The target is antibiotic biosynthesis monooxygenase from Sphingomonadales.

Target sequence: MAKIVISAQIDLDPAKRDEALRTAQPWIDGALSQPGCIHYDWSADLNNPSRVNVFEEWESEESLAAHFAGPQYAGMLGHIGQSGLIGAVSRKYRVDAEGPVYGDDGKPTEKFG

Starting minibinder sequence: DDEEEEEEAAAKKAKELYQYALEDEDFKELLKEALKILLKIARKNDFAQFLIQVVRVMVEEKGYDFEEFLEEVQ

All structures and binding outcomes described here are computed, and none has been measured.

The first candidate carries Y18F in binder helix 1, a substitution predicted to leave it binding the target more tightly than the starting design. The start has no reliably modelled position on the target, whereas the candidate docks with F18 against target G81. Glycine leaves the helix backbone exposed, and a ring without a hydroxyl may lie there at a lower cost in shed water. This candidate becomes the reference, the best design so far, on which substitutions are made and judged.

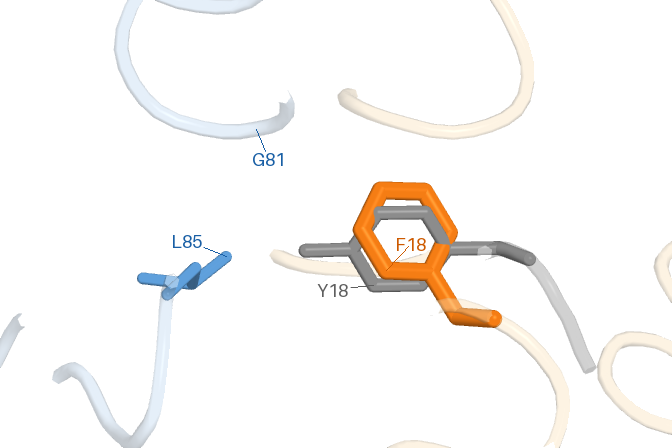
Binder Y18F beside target G81 and L85, with the old side chain gray, the new one orange and target residues blue. Here and below, any dashes link polar atoms that lie close in one sampled model; some don't hold up in repeat predictions, and the text doesn't count them.

With V57R in helix 3, the binder is modelled to hold the target far less firmly. Binder V57 rests against target A74, and with arginine the complex is no longer well defined. A long, charged side chain probably fits poorly against this small nonpolar patch. V57 stays.

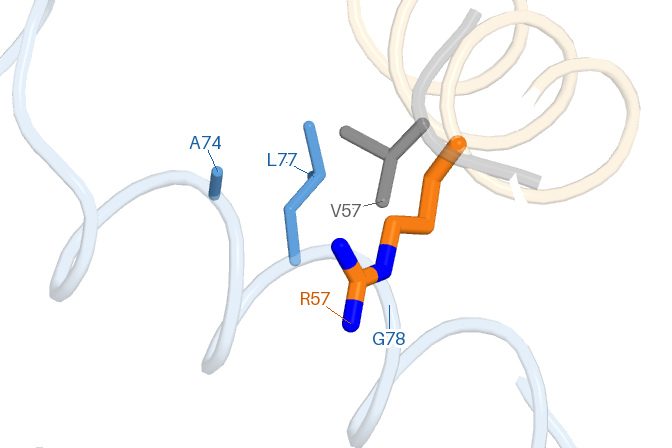
Binder V57R with target A74, L77 and G78.

Carrying L22I in helix 1 and D46A in helix 3, the binder is expected to attach less firmly. Its residue 22 still meets target Q82, and its V57 gains contact with target L77. However, D46 grazes target A88, V89 and S90, while alanine reaches only A88. Either this shorter reach or the branching of isoleucine could be responsible, and neither substitution is kept.

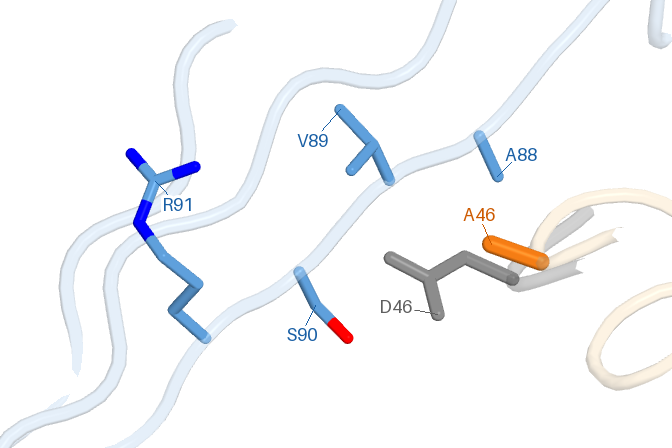
Binder D46A with target A88, V89, S90 and R91.

The next candidate combines Q19R and L22A in helix 1 with Q53F in helix 3, and the predicted outcome is a large loss of target engagement. In the reference, binder Q19 hydrogen-bonds to the backbone of target L85, L22 lies against target Q82, and Q53 brushes target L77. The candidate has no dependable placement, and the loss cannot be assigned to any single change. All three are dropped.

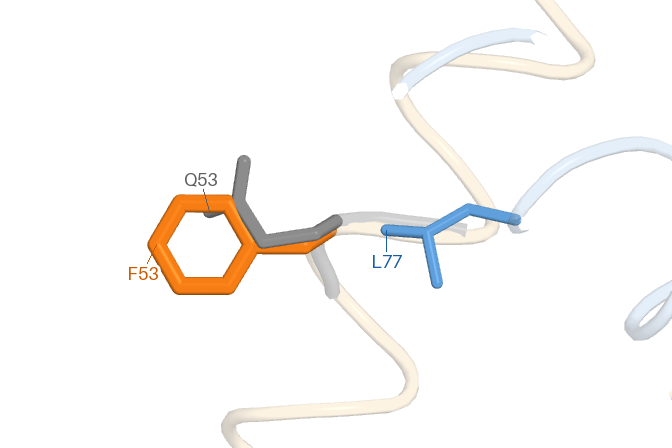
Binder Q53F beside target L77.

After E61Q in helix 3, the modelled binder holds on about as tightly as the reference. Glutamine keeps the light contacts of glutamate with target G78 and Q82 and also skims target A74. The negative charge thus seems dispensable, but removing it brings no clear gain, and E61 remains.

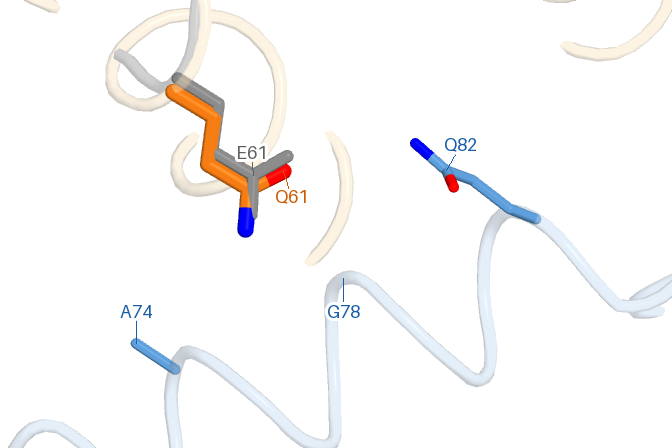
Binder E61Q with target A74, G78 and Q82.

Q19N in helix 1 is predicted to leave the binder less tightly bound. Asparagine retains the amide but is one methylene shorter, and the candidate lacks a settled binding mode. The shorter side chain may fail to reach the backbone of target L85, to which Q19 hydrogen-bonds. Glutamine is retained.

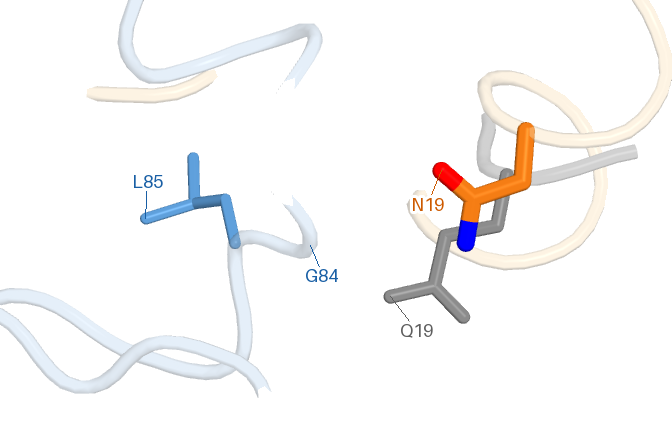
Binder Q19N near target G84 and L85.

With F50Y in helix 3, the computed hold on the target is far weaker. Binder F50 sits in a hydrophobic pocket formed by target I10, L77, I80, L85 and A88, and the tyrosine variant cannot be placed reliably. The only added group is a hydroxyl, which probably finds neither room nor a polar partner there. The reference keeps F50.

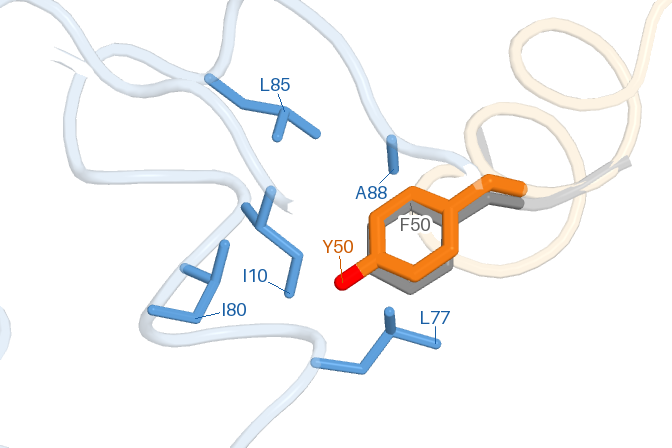
Binder F50Y among target I10, L77, I80, L85 and A88.

Carrying E61A in helix 3, the binder is expected to attach less firmly. Although E61 only brushes target G78 and Q82, docking becomes uncertain with alanine. Since glutamine is tolerated here, length or polarity appears to matter more than charge. The substitution is discarded.

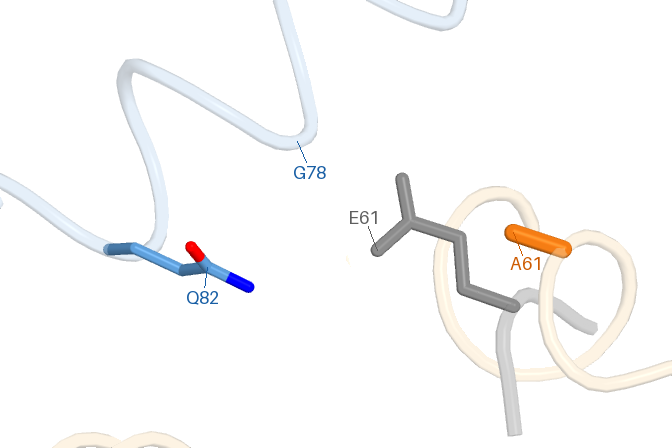
Binder E61A with target G78 and Q82.

For L22M in helix 1 together with F47M and Q53R in helix 3, the computed result is a large loss of engagement. In the reference, binder F47 covers target L85, I86, G87 and A88, while L22 meets target Q82 and Q53 grazes target L77. No well-defined complex emerges for the candidate. Losing the flat ring over the target strand is a plausible cause, but F47M is not tested alone. The reference stands.

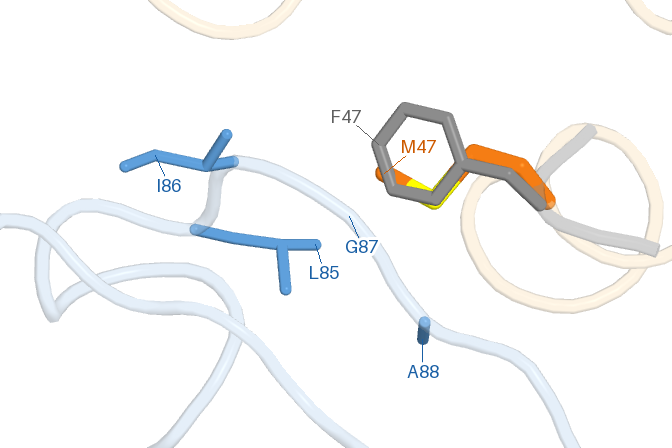
Binder F47M with target L85, I86, G87 and A88.

After V57I in helix 3, the binder is predicted to hold on more loosely than the reference. Valine fits against target A74, whereas isoleucine leaves the binder's position unresolved. Because the change preserves hydrophobic character, this result and that of V57R suggest limited space. V57 is kept.

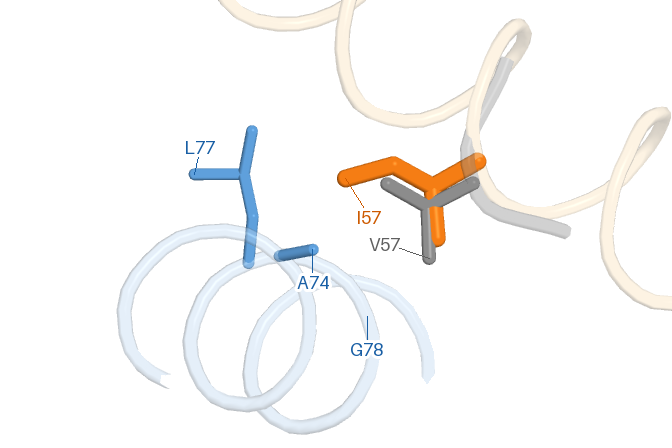
Binder V57I with target A74, L77 and G78.

Together, E7V and K12Q in helix 1 leave the modelled binder binding more tightly. Neither position makes lasting contact with the target before or after, so the contacts do not explain the gain. An indirect effect on the helix is possible. Both substitutions enter the reference, joining Y18F.

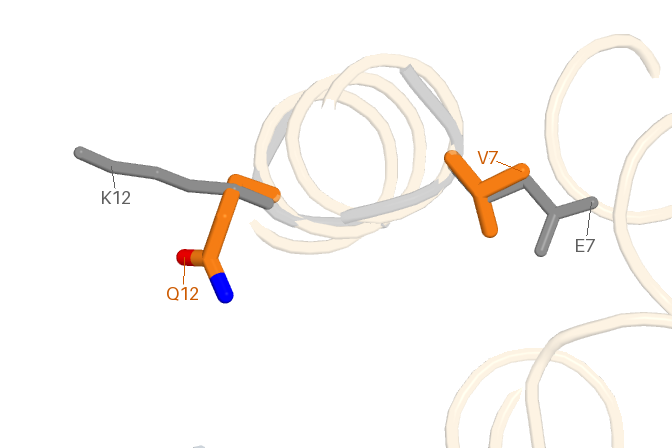
Binder E7V and K12Q, with no target residue close enough to be drawn.

With K15L in helix 1, the binder is predicted to hold the target more firmly. Both lysine and leucine lie against target I86. Leucine probably offers this nonpolar side chain a better-matched surface, without bringing a charge to the interface. The candidate becomes the reference.

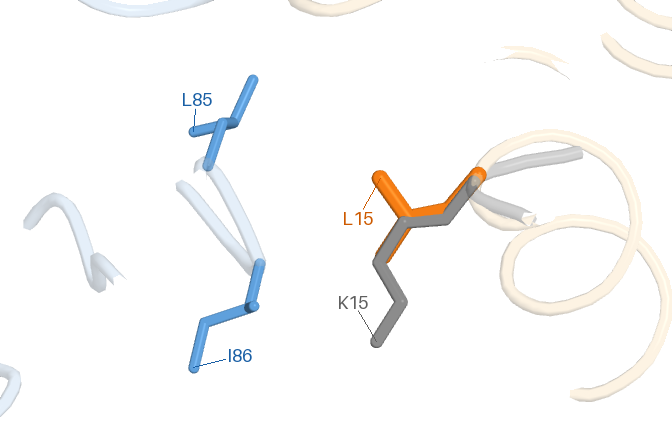
Binder K15L beside target L85 and I86.

Carrying M58L in helix 3, the binder is expected to attach with about equal firmness. Methionine has no persistent target contact, while leucine settles against target G78 and Q82. The added packing gives no clear advantage in this candidate, and the reference is unchanged.

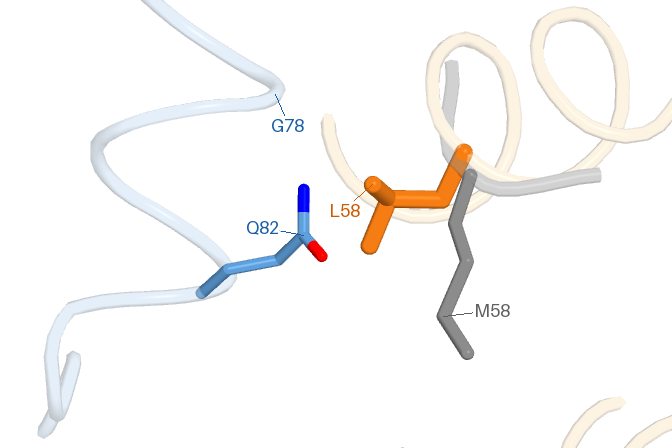
Binder M58L with target G78 and Q82.

The predicted outcome of L15Y in helix 1 with D46G in helix 3 is a large loss of engagement. Tyrosine keeps the contact with target I86 and adds both packing and a backbone hydrogen bond at target L85. Glycine gives up the light contacts of D46 with target A88, V89 and S90. Glycine may loosen helix 3, or the bulky ring may shift helix 1, and the pair does not distinguish these possibilities. Neither is carried forward.

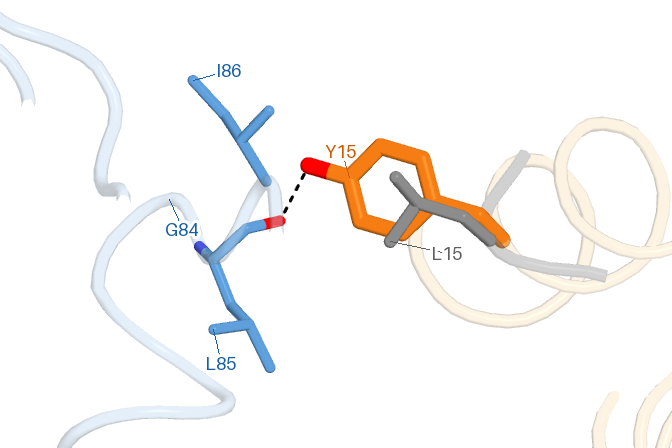
Binder L15Y with target G84, L85 and I86.

After L31F in helix 2, the computed hold is about as tight as that of the reference. Neither side chain engages the target consistently. Elsewhere, binder M58 comes to rest on target G81 and Q82, which suggests a small rearrangement with no net benefit. L31 stays.

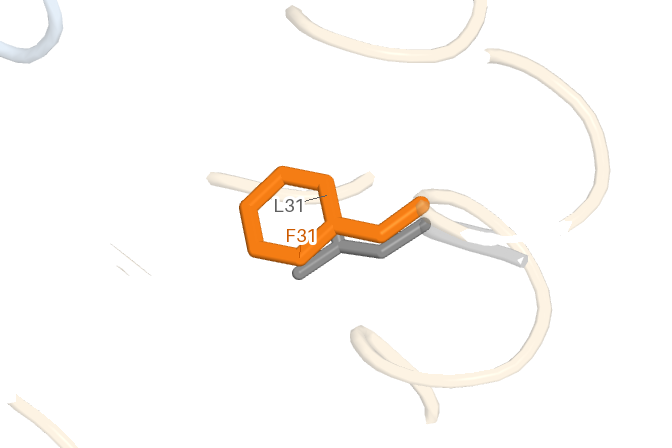
Binder L31F, with no target residue near enough to be shown.

Q53M and V57E, both in helix 3, are predicted to leave the binder less tightly bound. Binder residue 53 still skims target L77 but loses target Y73, and residue 57 keeps target A74 but loses L77. A new hydrogen bond from binder E61 to target Q82 does not compensate. A carboxylate on this nonpolar patch is a likely liability, in keeping with the other replacements of V57, though Q53M may contribute. Both are dropped.

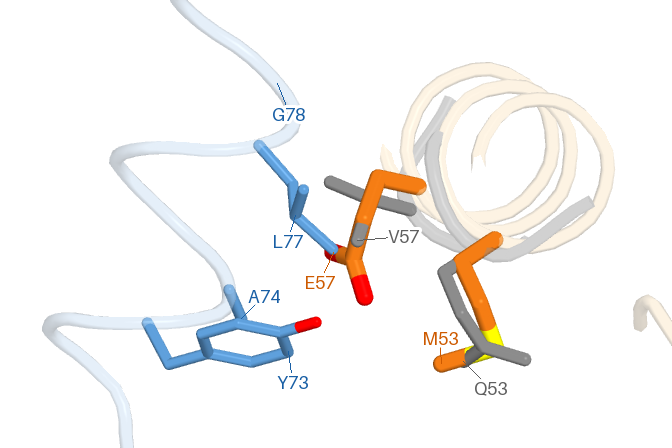
Binder V57E and Q53M with target Y73, A74, L77 and G78.

With A11M and L17Y in helix 1 and M58L in helix 3, the binder is modelled to hold the target more firmly. L58 again gains contact with target G78 and Q82, while binder positions 11 and 17 have no stable target contact in either form. Because M58L alone makes little difference on the same reference, the gain appears to need at least one helix 1 change, for reasons the contacts do not show. All three are kept.

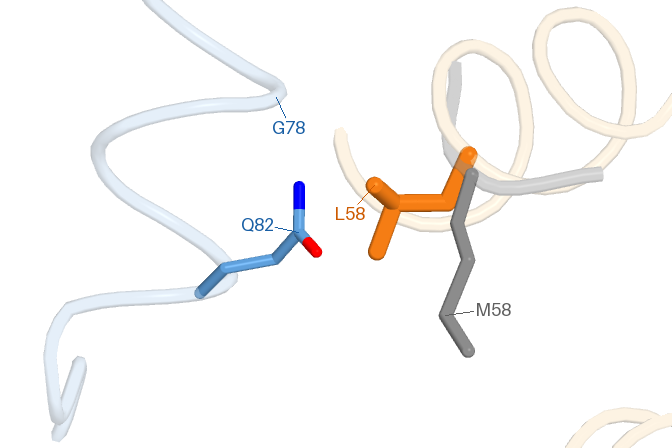
Binder M58L beside target G78 and Q82.

This last candidate is the best overall and is predicted to bind far better than the start, with a well-defined interface. It carries E7V, A11M, K12Q, K15L, L17Y, Y18F and M58L.

Final sequence: DDEEEEVEAAMQKALEYFQYALEDEDFKELLKEALKILLKIARKNDFAQFLIQVVRVLVEEKGYDFEEFLEEVQ

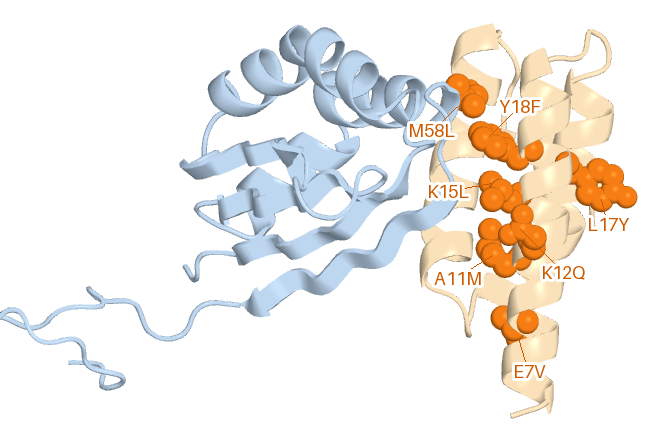
The final complex, with the target pale blue, the binder pale orange and side chains that differ from the start as orange spheres.

The predictions favor a largely hydrophobic binder face spanning the target helix from A74 to Q82 and the adjoining loop and strand from L85 to V89. On binder helix 3, F50 sits among target L77, L85 and A88, and F47 covers target L85 to A88. Binder V54 and V57 meet target L77, with V57 also on A74, while binder D46 and L58 reach target V89 and the G78 and Q82 surface, respectively. On helix 1, binder L15, F18 and L22 rest on target I86, G81 and Q82, in that order.

Single substitutions support phenylalanine over tyrosine at binder positions 18 and 50, leucine over lysine at 15, and a compact valine at 57. They also favor glutamine at 19 and glutamate or glutamine at 61, although neither position is among the main final contacts. Position 58 accepts leucine or methionine. Support for keeping binder L22, D46, F47 and Q53 comes only from combined changes, and V54 is untested. The predictions argue against adding a hydroxyl to the rings at 18 and 50, placing bulk or charge at 57, and shortening the polar side chains at 19 and 61.